# Designing a minibinder for a YmaF family protein

An isoleucine on a β-strand, its greasy side chain facing the binder's helices, is the most distinctive residue of this site. It belongs to a YmaF family protein from Desulfosporosinus, possibly a single domain of it. Each binding effect described here is a prediction drawn from computed structures, with nothing measured.

Target sequence: MYYNSDILHVHKYCFPTTFDHGHSHRIIGVSSLGIRRGNTHVHCYRGITTVDNGHVHYYKGETGPAIHLPSGGHIHCYKGITTIEDRHRHAYEGTDYPSCP

Starting binder, 64 residues: LEEEFEEVLKKVRGFSKEYQEVFKEYVSQLLEAAERGKLSKEQFKKLVEYFLKNLKQMAKQEQQ

Here is the predicted structure of the unmutated complex.
Amino acid sequence: MYYNSDILHVHKYCFPTTFDHGHSHRIIGVSSLGIRRGNTHVHCYRGITTVDNGHVHYYKGETGPAIHLPSGGHIHCYKGITTIEDRHRHAYEGTDYPSCP
Amino acid sequence: LEEEFEEVLKKVRGFSKEYQEVFKEYVSQLLEAAERGKLSKEQFKKLVEYFLKNLKQMAKQEQQ
């Protein structure tokens, strides 16, 4: 298998879910290595939220394509919904920390 | 639980900086929840194990 070196990286992420049912959670984790998609790349992610109001939620997904920053490096967008726990769920939409290249 | 926190952090010492930082942050918030009585000791251990399992799977993908 041949990998391009510009996808051999991960991103840390930390951002809140929507505020629903009187609380929110944080989505904290590290993505997979990059996955080539034409002239850009994406990452997979999965995990569990922080504990709030006595429970957690689970999530997984694929990021949007690389968004290159003027300062160098790039970020990706994360968007989705969590599992239903304690009879509700949360949406999320956020970005990760920059990674190089 | 403080002694468990230090022991748990040792489990990721072979991982890259990003994984160690994220693991520490996640476990710290679990510890805080447990100290407030919001998690049982059993729940704390299970969530730590689950999070660690996810990190190990991400790290295996990194080695490909």
């Amino acid at each position: 298998m041949y990998y391009n070196s510009d996808i051999l990286h991960v991103h840390k992420y930390c951002f809140p879910t929507t505020f629903d049912h009187g609380h929110s959670h944080r989505i904290i984790g590290v993505s997979s290595l990059g996955i080539r998609r034409g002239n850009t790349h994406v990452h997979c992610y999965r995990g569990i939220t922080t504990v709030d109001n006595g429970h957690v939620h689970y999530y997984k997904g694929e990021t949007g394509p690389a968004i290159h920053l003027p300062s160098g490096g790039h970020i990706h967008c994360y968007k989705g919904i969590t599992t239903i726990e304690d009879r509700h769920r949360h949406a999320y939409e956020g970005t990760d920390y920059p990674s190089c290249p | 639980l403080e002694e468990e926190f230090e022991e748990v952090l040792k489990k990721v010492r072979g991982f890259s900086k990003e994984y160690q930082e994220v693991f520490k942050e996640y476990v710290s918030q679990l510890l805080e929840a447990a100290e407030r009585g919001k998690l049982s000791k059993e729940q704390f251990k299970k969530l730590v194990e689950y999070f660690l399992k996810n990190l190990k799977q991400m790290a295996k993908q990194e080695q490909q």

That isoleucine is the target's Ile48. Valines and the positively charged Lys12, Arg26 and Arg46 complete much of the target surface, which the binder meets with its second and third helices and adjoining loops. Each round makes substitutions in the incumbent, the best binder so far, and compares the result with it.

## Round 1: Gln29Asn

The binder's Gln29, on helix 2, rests against the target's Thr50 and hydrogen bonds to the backbone of its Val51. With asparagine there, predicted binding is reduced, and the model cannot place the binder reliably. Asparagine keeps the amide but is one carbon shorter, so it may fall short of that backbone. The starting design remains the incumbent.

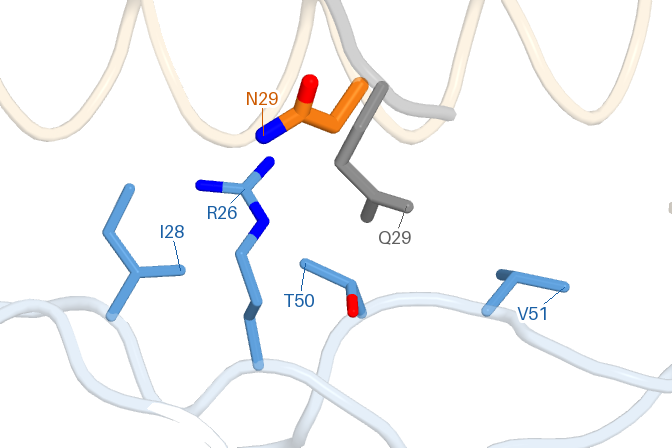
Gln29Asn near the target's Thr50 and Val51, with the old side chain gray, the new one orange and target residues blue. In every panel, a dashed line is a polar contact in that particular model; some don't hold up in repeat predictions, and the text doesn't count them.

## Round 2: Glu21His

Also on helix 2, the binder's Glu21 forms a salt bridge with the target's Lys12. The histidine variant ranks worse and has no dependable docking position. Histidine carries no negative charge, so the loss of the attraction to lysine is the likely cause.

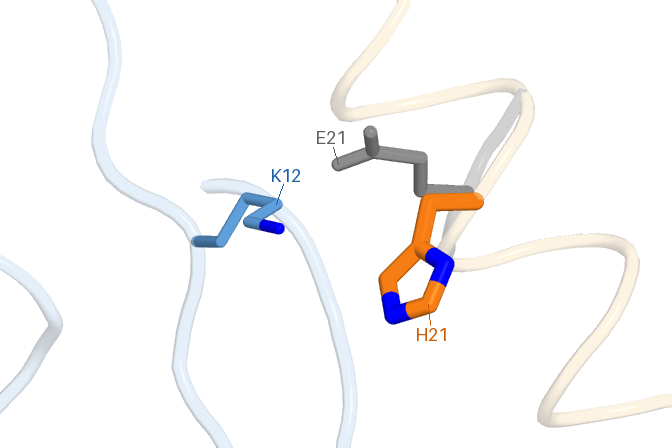
Glu21His beside the target's Lys12, overlaid on the incumbent's pose.

## Round 3: Leu47Met

Leu47, on the binder's helix 3, leans against the target's Val56. Methionine is predicted to be harmful, and the complex becomes uncertain. Both side chains are hydrophobic, but the branched, less flexible leucine may fill this spot more snugly.

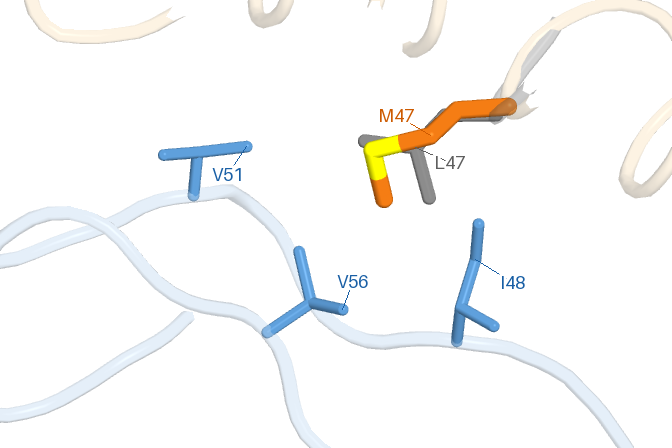
Leu47Met with the target's Ile48, Val51 and Val56, overlaid on the incumbent's pose.

## Round 4: Ala33Val and Tyr50Phe

The binder's Ala33, on helix 2, touches the target's Val51, while Tyr50, on helix 3, covers the target's Ile48 and Tyr58. Predicted affinity falls with the pair, and no clear arrangement emerges. Valine could crowd a space suited to alanine, or the tyrosine hydroxyl could matter; the two effects cannot be separated.

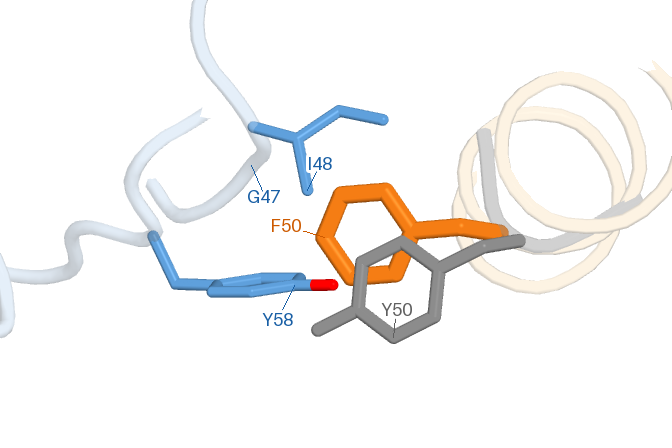
Tyr50Phe near the target's Ile48 and Tyr58, overlaid on the incumbent's pose.

## Round 5: Val22Thr and Gln57Ala

Val22 on the binder's helix 2 nestles among the target's Lys12, Ile28, Gly29 and Val30. Gln57 on helix 3 hydrogen bonds to the target's Arg46. This variant is predicted to bind worse, and its placement is unresolved. Threonine brings a hydroxyl to a largely nonpolar pocket and alanine cannot make the hydrogen bond, so either may be responsible.

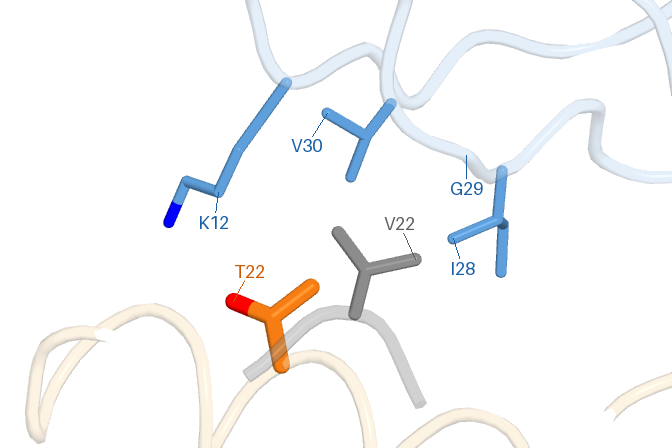
Val22Thr among the target's Lys12, Ile28, Gly29 and Val30, overlaid on the incumbent's pose.

## Round 6: Tyr26Ile and Gln29Tyr

The binder's Tyr26, on helix 2, lies against the target's Ile48 and Thr49 and hydrogen bonds to the Thr49 backbone. Gln29 makes its own backbone bond at the target's Val51. Together the substitutions rank worse, with no trustworthy model of the complex. Losing the Gln29 amide would fit round 1, though a short, branched isoleucine may also suit position 26 poorly.

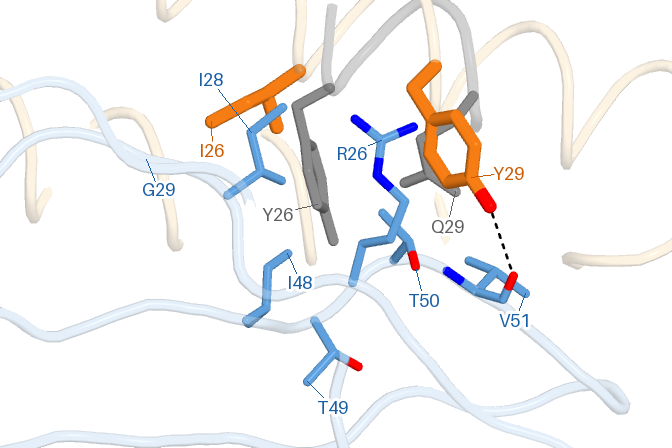
Tyr26Ile and Gln29Tyr facing the target's Ile48, Thr49, Thr50 and Val51.

## Round 7: Tyr26Phe and Met58Gln

Here the binder's Tyr26, the partner of the target's Ile48 and Thr49, changes along with Met58, which meets the target's Ser32 from helix 3. Predicted binding is reduced and the docking is uncertain. Phenylalanine keeps a bulky ring without its hydrogen bond, and glutamine makes a nonpolar contact polar. Either could be the cost.

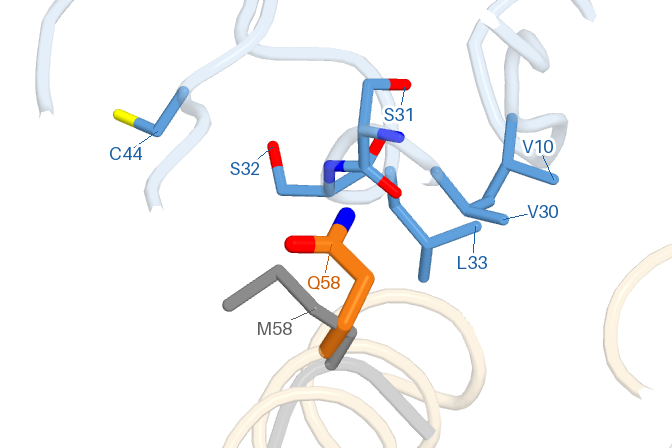
Met58Gln near the target's Ser31, Ser32 and Leu33, overlaid on the incumbent's pose.

## Round 8: Glu25Val and Leu39Trp

Glu25 on the binder's helix 2 pairs with the charge of the target's Arg26 and touches its Ile28. Leu39, in the loop after that helix, contacts the target's Val51. The combination is predicted to be harmful, leaving no settled binding mode. Valine gives up the charge and is a weak helix former, while tryptophan may be too large for the loop.

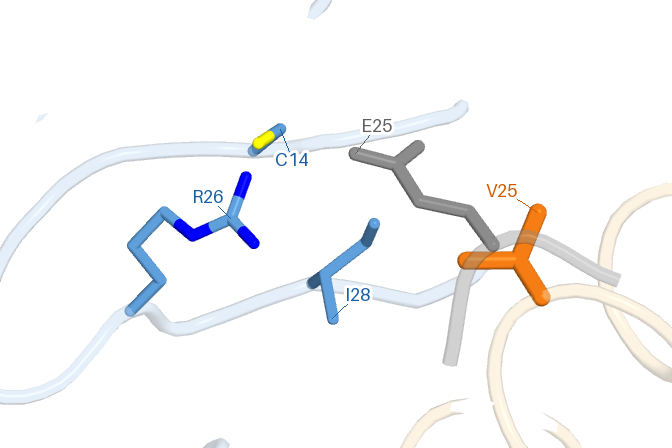
Glu25Val next to the target's Arg26 and Ile28.

## Round 9: Glu25Asp and Gln29Lys

The binder's Glu25 reaches the target's Arg26 and Ile28, and one turn away Gln29 reaches its Thr50 and Val51. Predicted affinity falls, and the model is unsure where the binder sits. Aspartate has less reach, and lysine replaces the amide that already seemed important in round 1. After these rounds the incumbent is still the starting design.

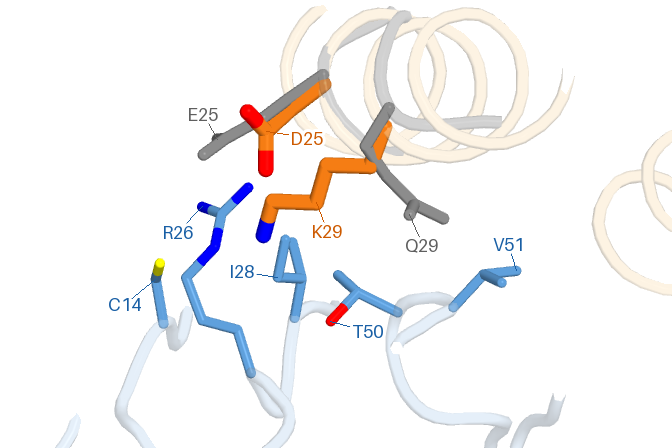
Glu25Asp and Gln29Lys near the target's Arg26, Ile28, Thr50 and Val51, overlaid on the incumbent's pose.

## Round 10: Tyr26Met and Asn54Gln

The binder's Tyr26 contacts the target's Ile48 and Thr49, and Asn54, on helix 3, hydrogen bonds to the target's Arg46. This pair is predicted to bind better and becomes the incumbent.

Met26 keeps the contact with the target's Ile48, and Gln54 lies along its Arg46, but both original hydrogen bonds are gone. Elsewhere, the binder's Tyr19 gains a hydrogen bond to the target's Ser31 backbone, Phe51 meets the target's Gly47, and Met58 meets its Tyr45. The binder's Val22 leaves the target's Ile28, and Glu25 loses its salt bridge. Flexible side chains may let the helices settle into a better overall fit, although neither substitution can take the credit alone.

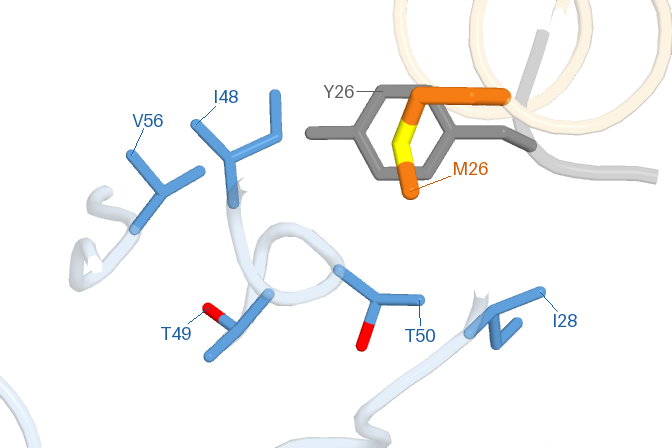
Tyr26Met beside the target's Ile48 and Thr49.

## Round 11: Leu39Ser

The binder's loop residue Leu39 sits against the target's Val51. With serine, the design ranks far worse and loses its well-defined placement. A small polar side chain probably leaves that valine uncovered, and may also loosen the loop.

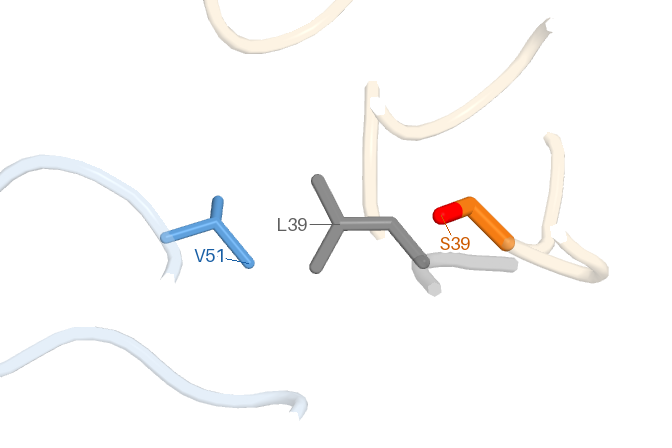
Leu39Ser opposite the target's Val51, overlaid on the incumbent's pose.

## Round 12: Leu55Ser

Leu55, on the binder's helix 3, only grazes the target's Val30. Serine is predicted to be harmful, and the complex is poorly defined. So faint a contact hardly explains this; the leucine may instead help hold the binder's helices together.

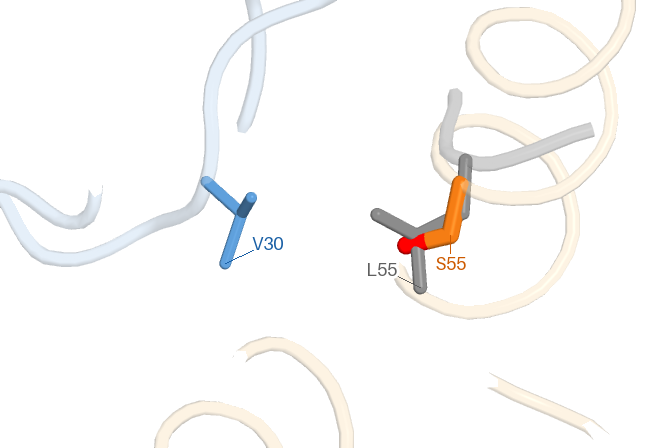
Leu55Ser near the target's Val30.

## Round 13: Tyr19His

On helix 2, the binder's Tyr19 lies over the target's Val30 and hydrogen bonds to its Ser31 backbone. Predicted binding is reduced with histidine. His19 still touches the valine but makes no such bond, probably because it is too short. The binder's Phe51 also leaves the target's Gly47, and Met58 trades the target's Tyr45 for Cys44.

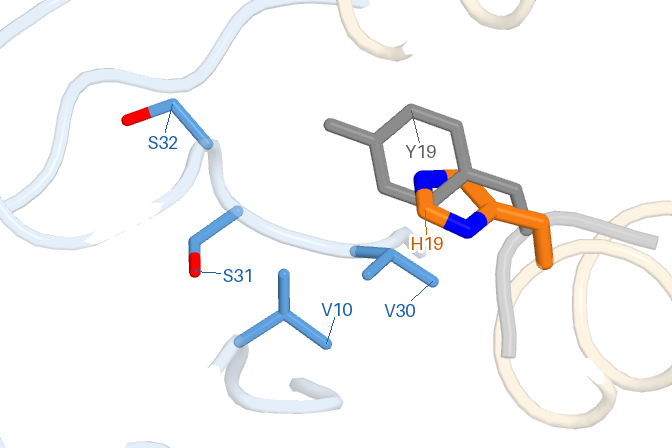
Tyr19His with the target's Val30 and Ser31.

## Round 14: Glu18Asn

The binder's Glu18, on helix 2, runs alongside the target's Val10 and Lys12. Predicted affinity falls sharply, and no reliable complex is found. Asparagine is shorter, neutral and less comfortable in a helix, so it may sacrifice packing, general attraction to the lysine, or helix stability.

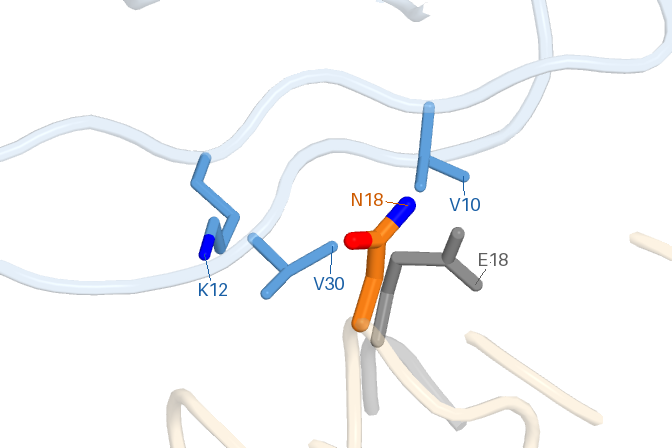
Glu18Asn beside the target's Val10 and Lys12.

## Round 15: Leu39Trp and Gln57Pro

The binder's Leu39 contacts the target's Val51, and Gln57 in this comparison just brushes the target's Arg46. The variant is predicted to bind much worse, with its position in doubt. Proline lacks the backbone NH that a helix needs and probably distorts helix 3. Tryptophan may crowd the loop, but here, as in round 8, its effect is not isolated.

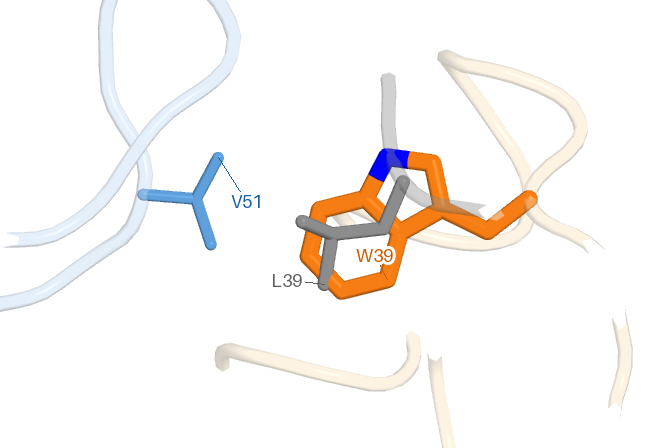
Leu39Trp opposite the target's Val51, overlaid on the incumbent's pose.

## Round 16: Lys17Leu

Lys17, near the start of the binder's helix 2, has no lasting contact with the target. Leucine is predicted to be helpful and is carried forward. It makes no consistent contact either, so the interface offers no explanation. A steadier helix, or less positive charge facing a basic site, is possible.

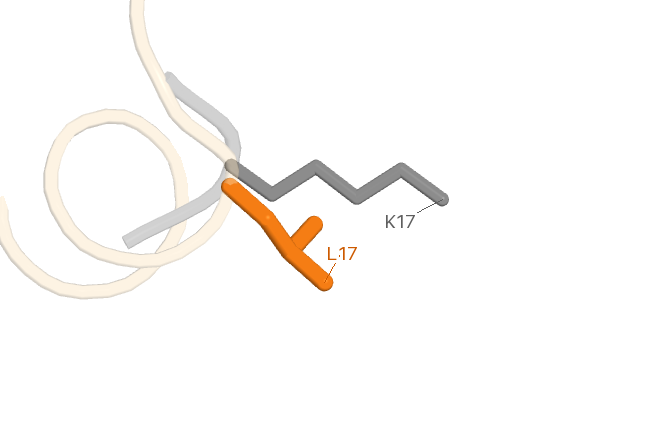
Lys17Leu, with no target residue close enough to draw.

## Round 17: Leu39Ile

The binder's Leu39, the loop's contact with the target's Val51, now becomes its isomer. Predicted binding is improved, and the variant takes over as incumbent. Ile39 touches the same valine, so the gain presumably lies in finer shape or a stiffer loop. Together with the serine result, this suggests that the position needs a medium-sized hydrophobic group.

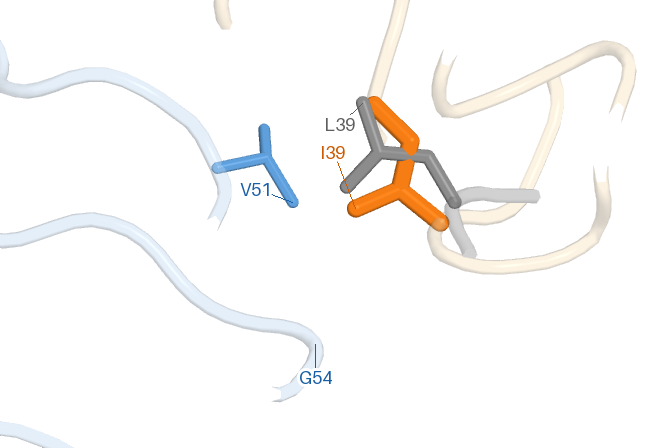
Leu39Ile near the target's Val51 and Gly54.

## Round 18: Gln54Ile and Gln57Glu

Both binder glutamines address the target's Arg46, Gln54 by lying against it and Gln57, in the current incumbent, by a hydrogen bond. The pair ranks worse.

Ile54 touches the target's Arg46 and Gly47, and Glu57 forms a salt bridge with the arginine. The binder's Met58 gains the target's Val30, and Gln61 its Leu33. However, Met58 loses the target's Tyr45 and Arg46, and Phe51 loses its Gly47. The displaced packing may outweigh the salt bridge, so the incumbent stays.

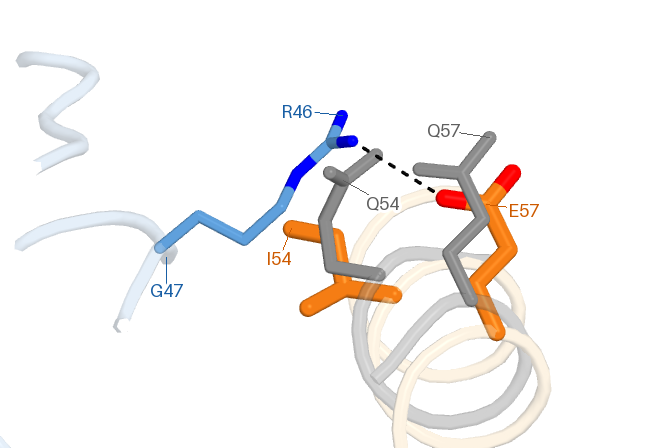
Gln54Ile and Gln57Glu at the target's Arg46 and Gly47.

## Round 19: Tyr19Phe and Glu62Leu

The binder's Tyr19 now covers the target's Val10 and Val30 and bonds to its Ser31 backbone. Glu62, in the binder's tail, touches the target's Leu33. Predicted binding is greatly reduced.

Phe19 keeps both valines but loses the hydrogen bond, and Leu62 touches the target's Val10 and Leu33. The binder's Glu25 regains its salt bridge, while Glu18, Leu30 and Phe51 lose the target's Val10, Ile48 and Gly47 respectively. The missing hydroxyl is a plausible cause, in line with round 13, but Leu62 could contribute.

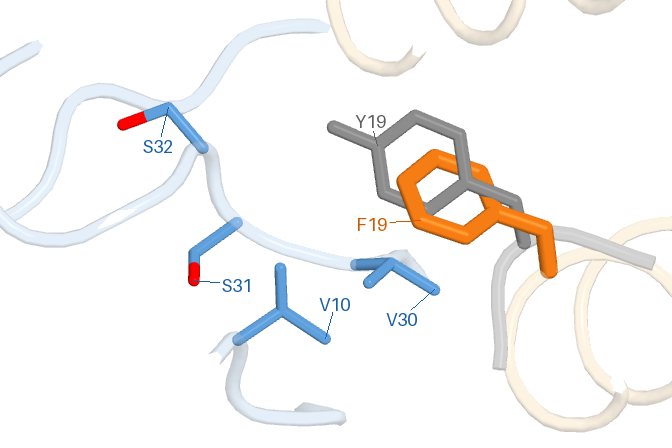
Tyr19Phe near the target's Val10, Val30 and Ser31.

## The final design

The best design is the incumbent from round 17, carrying Lys17Leu, Tyr26Met, Leu39Ile and Asn54Gln. It ranks far better than the start, and its interface is modelled with confidence.

Final sequence: LEEEFEEVLKKVRGFSLEYQEVFKEMVSQLLEAAERGKISKEQFKKLVEYFLKQLKQMAKQEQQ

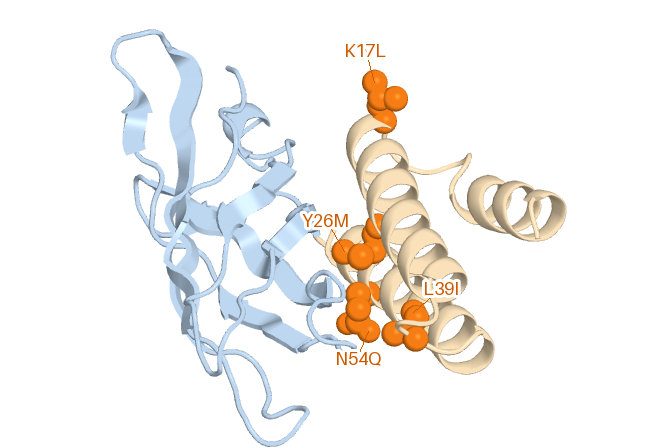
The final complex, with the target pale blue, the binder pale orange and the side chains that differ from the start as orange spheres.

## What this target wants from a binder

The predictions favor a hydrophobic center. The binder's Met26, Leu30, Leu47, Tyr50 and Phe51 surround the target's Ile48, with Ala33 and Ile39 against its Val51 and Val22 against its Val30. Shape appears to matter: position 39 prefers isoleucine to leucine, and position 47 leucine to methionine.

Around that center, they favor polar side chains long enough to reach their partners. The binder's Tyr19 and Gln29 bond to the target backbone at Ser31 and Val51, and Glu18 and Glu21 attend its Lys12. Gln54, Gln57 and Met58 gather around the target's Arg46, though the evidence there comes from paired substitutions.

The predictions argue against shortening the binder's residues 18, 19 and 29, removing the charge at 21, or placing serine at 39 or 55. Proline in helix 3 and tryptophan at 39 are suspect, though neither is tested alone. An extra salt bridge is no guarantee of better predicted binding, and appears to be worth less here than keeping the helices well seated.